# Notebook: a nanobody against a blue copper protein, change by change

The target was a Blue (type 1) copper domain-containing protein from Hyphomicrobiales, a family known for carrying electrons. The binder was a nanobody of 118 residues, numbered straight along the chain. Every structure and every verdict here was computed, and no experiment stands behind any of them.

Target sequence: MVVIDQIDRMFDRKAVAMEKGDTLRFTNRDEFLHQIYVETDGFSFDSDEQAPGEVIDVTFPRQGDYEVRCGIHPRMSLAVSVE

Starting binder sequence: QVQLQESGGGLVQAGGSLRLSCAASGYTFILSIMGWYRQAPGKEREFVAAIKRSGSAVYADSVKGRFTISRDNAKNTVYLQMNSLKPEDTAVYYCAAYDRYRRSISYWGQGTQVTVSS

This is the structural model for those sequences.
Amino acid sequence: MVVIDQIDRMFDRKAVAMEKGDTLRFTNRDEFLHQIYVETDGFSFDSDEQAPGEVIDVTFPRQGDYEVRCGIHPRMSLAVSVE
Amino acid sequence: QVQLQESGGGLVQAGGSLRLSCAASGYTFILSIMGWYRQAPGKEREFVAAIKRSGSAVYADSVKGRFTISRDNAKNTVYLQMNSLKPEDTAVYYCAAYDRYRRSISYWGQGTQVTVSS
């Protein structure tokens, strides 16, 4: 499991590498809402509104490259490489 | 504008239960997520539970299985049923609500004390 912080309207890193079946855990360390959103060919995920302090877990089903975005703050993105 | 008022706190022995209430008044149409946070002396405020507009509930790991959040839309009230209370649950509990149009503005109650004795 890899923890990704959301703070100051940013993910705490630009990219992450992981193996199939690993979990990304997204925190919300801001005092406003976030949203974990993935729309990559073959996989969709939408956390809905994420409250401050709520954690969202995402597991990617297949090898490939994915982009995680905040649905509320569209310039936030995280590249995910699943091996 | 929205006002939030918590009630239901108090002193309880370990293993006991309490039910917190948070009544919202004012222009409550604008609210999205409502939830509960807590702050123990010398610690940062931490997330406890939230209920989304959809009715979906989410919980911090430390309370999952013991606490249940619910809402009564007719009364604009959110509840936190706290069972199997432990001394580490001792804190001031705050109700919070978020403006669905601004997404960066939140409303807070004044807090209600929960004390769990061993």
């Amino acid at each position: 499991m890899v923890v990704i912080d959301q703070i100051d309207r940013m993910f705490d890193r630009k990219a992450v590498a992981m193996e199939k079946g690993d979990t990304l855990r997204f925190t919300n360390r801001d005092e406003f809402l976030h949203q974990i959103y993935v729309e990559t060919d073959g996989f969709s995920f939408d956390s809905d509104e994420q409250a401050p302090g709520e954690v969202i877990d995402v597991t990617f089903p297949r090898q490939g490259d994915y982009e995680v975005r905040c649905g509320i703050h569209p310039r936030m993105s995280l590249a995910v490489s699943v091996e | 504008q929205v006002q939030l008022q918590e009630s239901g706190g108090g002193l309880v022995q370990a293993g006991g239960s309490l039910r917190l209430s948070c009544a919202a008044s004012g222009y409550t149409f604008i609210l999205s997520i409502m939830g509960w946070y807590r702050q123990a002396p010398g610690k940062e405020r931490e997330f406890v539970a939230a209920i989304k507009r959809s009715g979906s509930a989410v919980y911090a790991d430390s309370v999952k299985g013991r606490f249940t959040i619910s809402r009564d839309n007719a009364k604009n009230t959110v509840y936190l049923q706290m069972n199997s209370l432990k001394p580490e649950d001792t804190a001031v509990y705050y109700c919070a609500a978020y403006d669905r149009y601004r997404r960066s503005i939140s409303y807070w109650g004044q807090g209600t004390q929960v004390t769990v004795s061993s």

The site posed a mixed problem. Target residues F32, L33, A51, P52 and I72 offered nonpolar surface, while E31, D48, E49 and E54 surrounded it with negative charge. A binder needed greasy side chains for the first group and positive or hydrogen-bonding ones for the second, each in the right place.

In the starting model, binder I33 (CDR1) and Y98 (CDR3) covered target L33, with I33 also on A51 and Y98 also on P52. Binder K52 (CDR2) formed a salt bridge with target E54. Changes were tried in groups, so a group's result seldom belongs to one member.

## Step 1: F29D, I33Y, A57P

Against the starting design, F29D, I33Y and A57P together were predicted to leave a poorer binder. In the old model, binder I33 lay against target L33 and A51, while F29 (CDR1) and A57 (CDR2) had no steady contact. The new model gave no reliable placement for any of the three. The bulkier, more polar tyrosine may have suited that nonpolar spot less well, but the trio can't be separated. The starting design remained the working design.

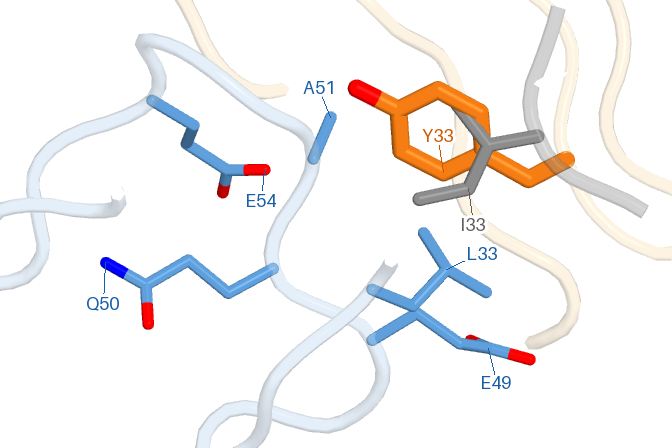
Close-up of I33Y near target L33, E49, Q50, A51 and E54, with the old side chain gray, the new one orange and the target's residues blue. Only one of the repeated predictions is pictured each time, with dashes for its possible hydrogen bonds; the text counts only contacts that most of the models share.

## Step 2: I33Y, Y98K, S104R

The model suggested that I33Y, Y98K and S104R left affinity for the target much lower than before. Binder Y98 had rested on target L33 and P52, and S104 (CDR3) on target F32. Neither those contacts nor I33's could be traced dependably afterwards. A likely reason is that lysine put a charge where an aromatic ring had met nonpolar surface. The working design was unchanged.

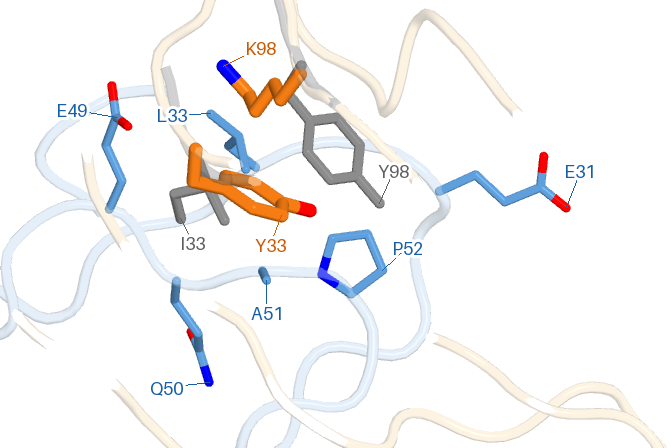
Close-up of I33Y and Y98K, laid onto the earlier design's pose, with target E31, L33, E49, Q50, A51 and P52.

## Step 3: I33V, R103K, I105L

Looked at I33V, R103K and I105L today. Predicted call: enhanced binding. Binder V33 kept contact with target L33 and exchanged A51 for E49. In CDR3, R103 had shared a backbone hydrogen bond with target L33 and touched I72; K103 instead reached the backbone of I72 with its side chain and lay against I72 and H73. L105, like I105, had no steady contact. Binder R100 gained a hydrogen bond to target Q35 and a salt bridge with E49, while D61 lost its salt bridge with R25. The new charge pairing at E49 may have helped. All three changes were carried forward.

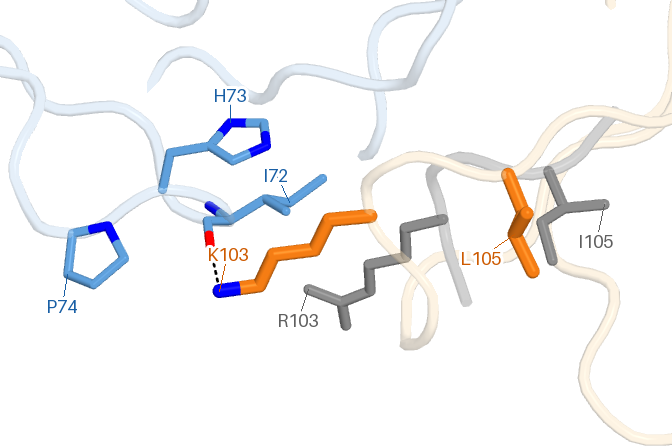
Close-up of R103K and I105L with target I72, H73 and P74.

## Step 4: Y98R, K103W

Summary for Y98R with K103W: a large predicted setback. Binder Y98 had covered target L33 and P52, and K103 had held I72 and H73. Neither replacement had a dependable position in the new model. Arginine's charge was probably a poor substitute for tyrosine's ring over nonpolar residues, though tryptophan at 103 may have contributed. The step 3 design stayed in place.

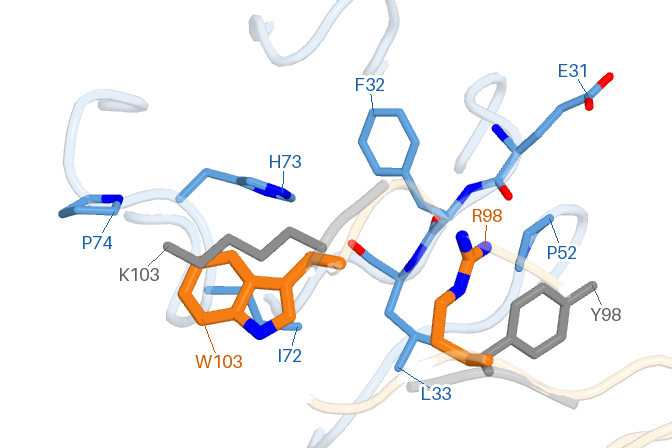
Close-up of K103W and Y98R, laid onto the earlier design's pose, with target E31, F32, L33, P52, I72, H73 and P74.

## Step 5: S56F, S106Y

The S56F and S106Y substitutions were predicted to enhance affinity for the target. Binder S56 (CDR2) had no steady contact, and S106 (CDR3) only grazed target E31. Afterwards F56 rested against the E54 side chain and Y106 against F32. The whole pose shifted: binder V33 moved from target E49 to A51, and Y37 gave up its hydrogen bond to the backbone of P52 for contact with E31. The added aromatic surface, particularly Y106 on F32, may account for the gain. Both changes were kept.

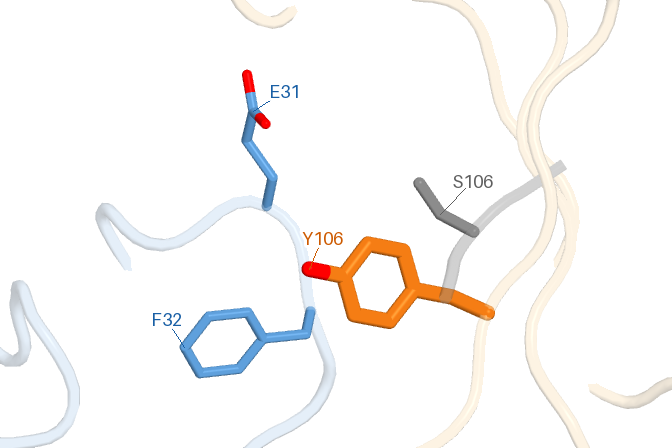
Close-up of S106Y with target E31 and F32.

## Step 6: S32H, A50V, K52H

Predicted engagement of the target by the S32H, A50V, K52H variant waned sharply. Binder S32 (CDR1) had hydrogen-bonded to target E49, and A50 (CDR2) had skimmed A51 and P52. K52 had bridged to E54 and bonded to the backbone of E49. None of this could be placed reliably in the variant. Histidine usually carries less positive charge than lysine, a plausible weakness at 52 beside so many acids. The step 5 design stood.

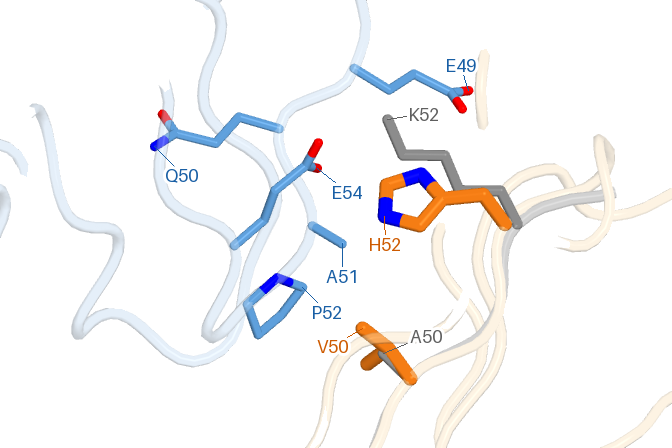
Close-up of K52H and A50V, laid onto the earlier design's pose, with target E49, Q50, A51, P52 and E54.

## Step 7: F56K, V58K

Against the working design, F56K with V58K was predicted to leave a far poorer binder. Binder F56 had lain against target E54, and V58 (CDR2) against G53 and E54. Two lysines might look well matched to an acid, yet the model found no trustworthy arrangement for them. The contacts don't explain why; they show only that nearby negative charge was not enough to make this pair work. Neither lysine was adopted.

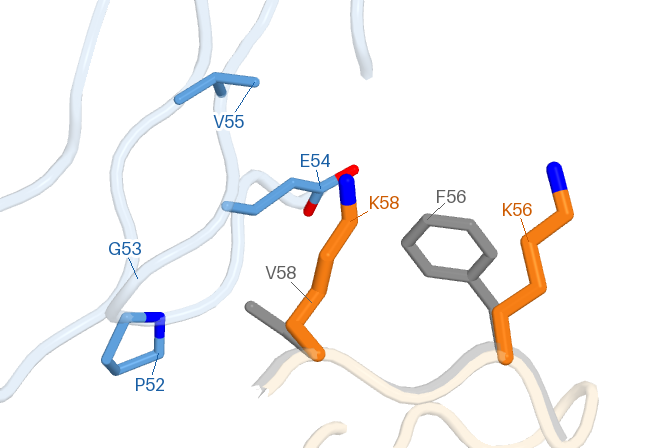
Close-up of V58K and F56K, laid onto the earlier design's pose, with target P52, G53, E54 and V55.

## Step 8: S32N, V58N, K103P

The model suggested that S32N, V58N and K103P left affinity for the target higher than before. Binder N32 hydrogen-bonded to target D48 and E49, where S32 had reached only E49. N58 kept contact with E54 and added hydrogen bonds to it and to the backbone of V55. P103 gave up K103's salt bridge with D48, but shared a backbone hydrogen bond with L33 and stayed against L33 and I72. Asparagine's polar side chain suited the acidic edge better than valine's could, which may explain part of the gain. All three entered the working design.

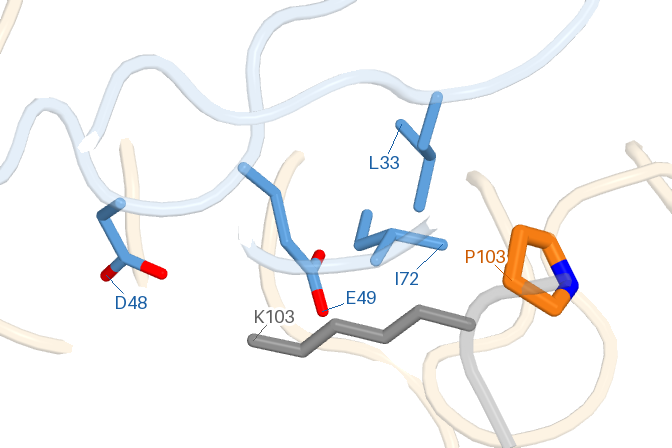
Close-up of K103P with target L33, D48, E49 and I72.

## Step 9: K52L, D99A, Y106R

Looked at K52L, D99A and Y106R today. Predicted call: binding much reduced. Binder K52 had touched target D48, bonded to the backbone of E49 and bridged to E54. D99 and Y106, both in CDR3, had only brushed L33 and E31 respectively. No new position could be trusted. Leucine cannot form a salt bridge, so K52L is a reasonable suspect, though not an isolated one. The step 8 design carried on.

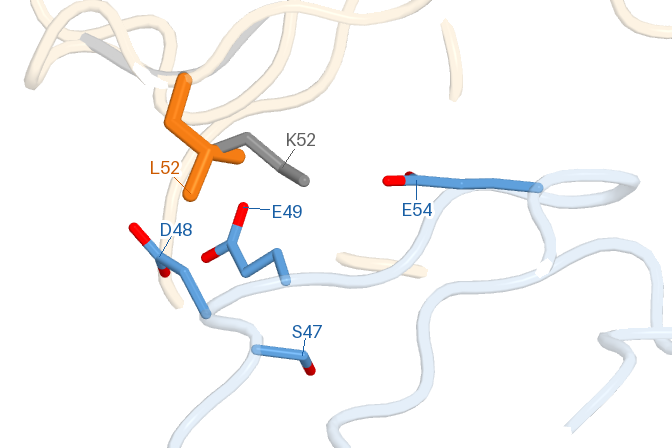
Close-up of K52L, laid onto the earlier design's pose, with target S47, D48, E49 and E54.

## Step 10: N32S, K52V, F56I

Summary for N32S, K52V and F56I: another large setback, as predicted. Before the change, binder N32 hydrogen-bonded to target D48 and E49, K52 bridged to E54, and F56 lightly met S47. The variant's model fixed none of the three replacements with any certainty. Valine, like leucine, has no charge to offer E54, which may have mattered most. The working design did not move.

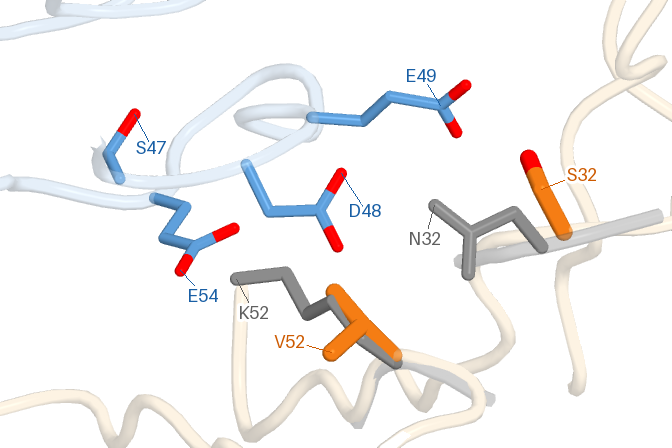
Close-up of K52V and N32S, laid onto the earlier design's pose, with target S47, D48, E49 and E54.

## Step 11: N32S, V33I, N58V

The N32S, V33I and N58V substitutions were predicted to reduce affinity for the target greatly. All three restored residues of the starting design. Binder V33 had contacted target L33 and E49, with its backbone hydrogen-bonded to E49, while N58 had hydrogen-bonded to E54. The new model supported no dependable contacts. Valine's side chain cannot replace asparagine's hydrogen bonds, a possible part of the loss. The step 8 residues were retained.

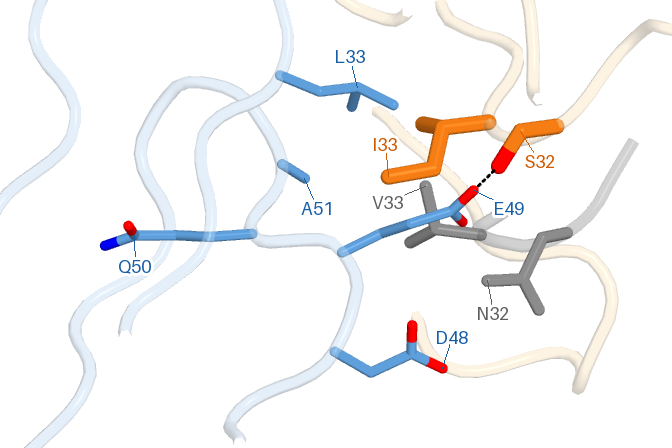
Close-up of V33I and N32S with target L33, D48, E49, Q50 and A51.

## Step 12: P103D, S104Y

Predicted engagement of the target by the P103D, S104Y variant waned. This time the new contacts were visible: binder D103 hydrogen-bonded to target H73, and Y104 to R9 while also touching H73. The cost was P103's contact with L33 and I72, and its backbone hydrogen bond to L33. Binder V33 also lost touch with E49. Aspartate is charged and a poor match for nonpolar L33 and I72, so the new polar bonds may not have repaid the loss. Neither change was kept.

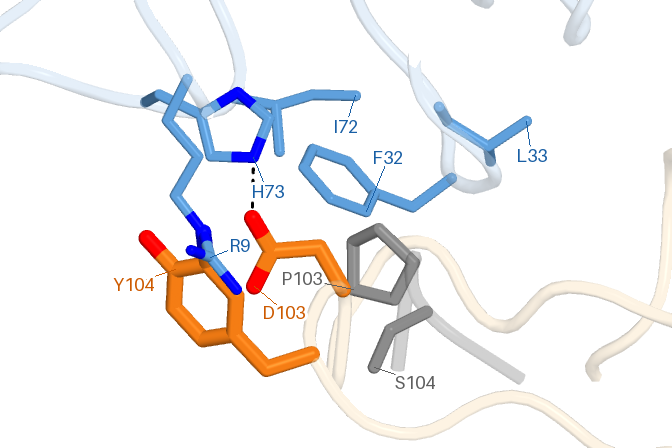
Close-up of P103D and S104Y with target R9, F32, L33, I72 and H73.

## Step 13: F56W, Y98W, S104N

Against the working design, F56W, Y98W and S104N were predicted to leave an essentially unchanged binder. Binder W56 rested on target S47 and D48, W98 covered L33, A51 and P52, and N104 met F32. That was more contact than before, without a predicted benefit, and the contacts don't say why. Tryptophan at 98 did preserve an aromatic ring over the nonpolar patch. With no gain to bank, the step 8 design continued.

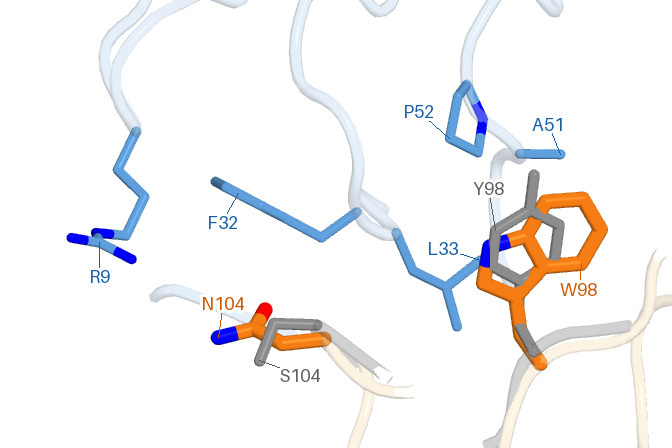
Close-up of Y98W and S104N with target R9, F32, L33, A51 and P52.

## Step 14: V33A, Y98Q

The model suggested that V33A with Y98Q left affinity for the target far lower than before. Both old side chains had covered target L33, with V33 also meeting E49 and Y98 also meeting P52. Neither replacement was placed reliably. Alanine is smaller than valine, and glutamine is polar and has no ring, so together they probably offered less nonpolar cover. The pair was dropped.

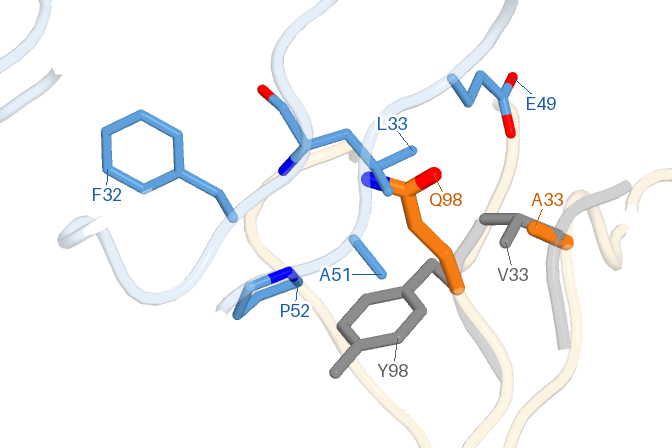
Close-up of Y98Q and V33A, laid onto the earlier design's pose, with target F32, L33, E49, A51 and P52.

## Step 15: N32Y, R100K, Y106R

Looked at N32Y, R100K and Y106R today. Predicted call: enhanced binding. Binder Y32 lost N32's contacts with target D48 and E49 altogether. K100 (CDR3) kept R100's salt bridge with E49 and also lay against E49 and I72. R106, like Y106, just grazed E31. Nearby, binder S54 (CDR2) gained a hydrogen bond to D48, and P103 swapped I72 for F32. These gains may have outweighed the loss at 32, but the trio leaves that open. All three changes were carried forward.

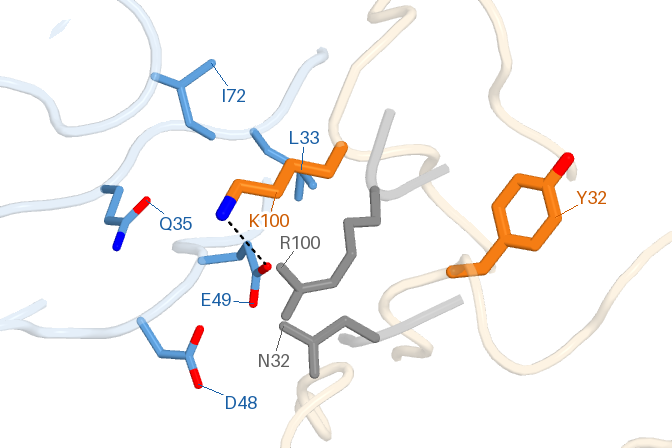
Close-up of R100K and N32Y with target L33, Q35, D48, E49 and I72.

## Step 16: S54A, P103F

Summary for S54A with P103F: a predicted setback. Binder A54 lost S54's hydrogen bond to target D48, as alanine's side chain cannot form one. F103 met R9 and F32 only lightly, where P103 had rested firmly on F32. Either loss could have contributed. The step 15 design remained in use.

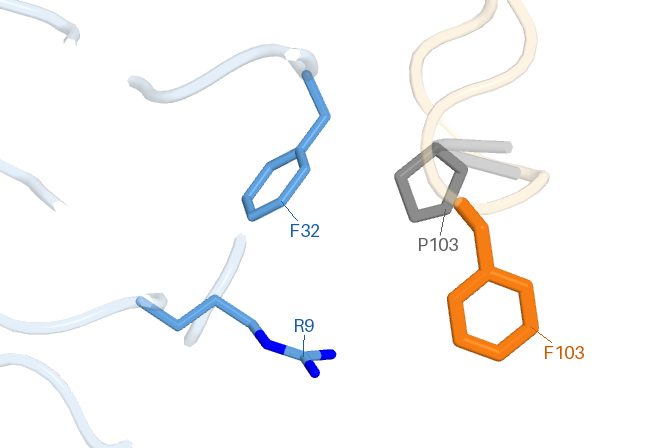
Close-up of P103F with target R9 and F32.

## Step 17: R53M, Y98F, D99L

The R53M, Y98F and D99L substitutions were predicted to reduce affinity for the target. Binder F98 still covered target L33 and P52, and L99 grazed L33 just as D99 had. M53 (CDR2) lost R53's slight contact with E49, and K52 no longer lay against E49. Methionine has no positive charge to offer that acid, which may be part of the answer. None of the three was adopted.

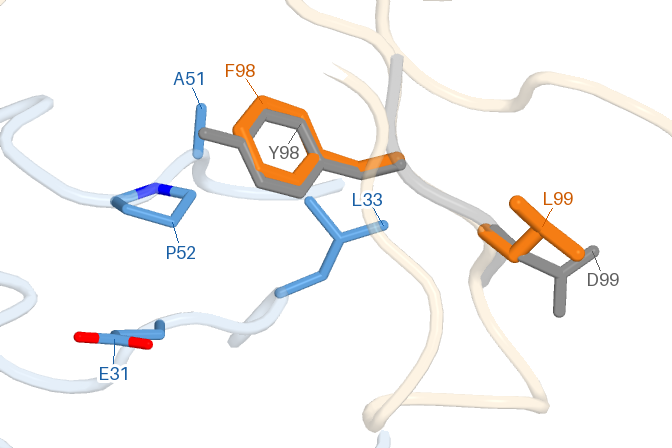
Close-up of Y98F and D99L with target E31, L33, A51 and P52.

## Step 18: K52Y, N58M, P103I

Predicted engagement of the target by the K52Y, N58M, P103I variant waned severely. Binder K52 had bridged to target E54, N58 had hydrogen-bonded to E54 and the backbone of V55, and P103 had rested on F32. No dependable replacement contacts emerged. Tyrosine and methionine both lack lysine's charge, and methionine also lacks asparagine's hydrogen-bonding group, a likely handicap beside E54. The working design held.

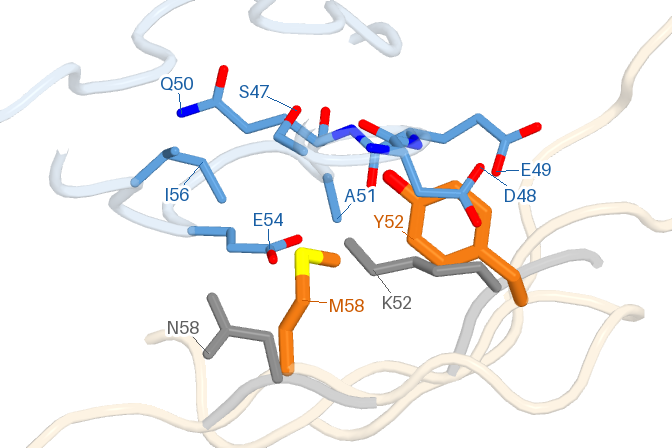
Close-up of K52Y and N58M, laid onto the earlier design's pose, with target S47, D48, E49, Q50, A51, E54 and I56.

## Step 19: K52R, K100R

Against the working design, K52R with K100R was predicted to leave a better binder. Binder R52 kept the salt bridge with target E54 and the contacts with D48 and E49, and its side chain now bonded to the backbone of S47 as well as E49. R100 kept its bridge to E49 and its contact with I72, adding hydrogen bonds to Q35 and the backbone of G71. Arginine preserves the positive charge and has more hydrogen-bonding groups than lysine, which fits both positions. Both changes were kept.

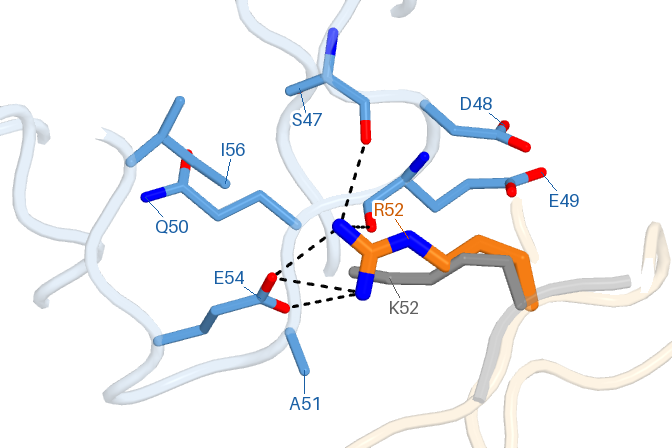
Close-up of K52R with target S47, D48, E49, Q50, A51, E54 and I56.

## The final design

The step 19 design was the overall best, predicted to bind far better than the starting design.

Final binder sequence: QVQLQESGGGLVQAGGSLRLSCAASGYTFILYVMGWYRQAPGKEREFVAAIRRSGFANYADSVKGRFTISRDNAKNTVYLQMNSLKPEDTAVYYCAAYDRYRPSLRYWGQGTQVTVSS

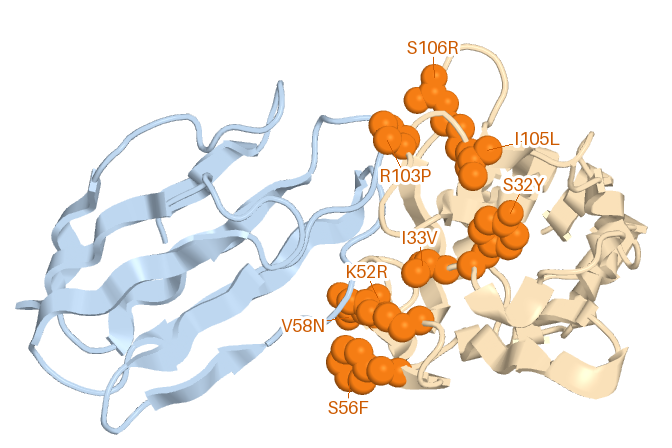
The whole final complex, target pale blue and binder pale orange, with the side chains that differ from the start as orange spheres.

## What this target wants from a binder

The predictions favored a nonpolar center with a positive and hydrogen-bonding rim. Because changes always came in groups, these lessons are leanings rather than proofs.

At the center, binder position 98 favored an aromatic ring over target L33 and P52. Tyrosine served throughout and tryptophan came out level in its group, while lysine, arginine and glutamine all appeared in heavy losses. Phenylalanine kept the contacts, but its group still lost. Position 33 favored valine; tyrosine and alanine fell in losing groups, as did a later return to isoleucine. Position 103 ended best as proline, with tryptophan, aspartate, phenylalanine and isoleucine all in losing groups.

On the rim, position 52 favored a long, positive side chain facing target E54 and E49. Lysine worked and arginine arrived with a further gain; histidine, leucine, valine and tyrosine all came with large losses. Position 100 did well with either arginine or lysine near E49. Position 58 favored asparagine, which could hydrogen-bond to E54, over lysine, methionine or a return to valine. Keeping R53 near E49 and S54 near D48 also looked prudent.

What to avoid, then, is charge at position 98, loss of charge at 52, and the assumption that any lysine near an acid will help. More contact was no guarantee either, as step 13 showed.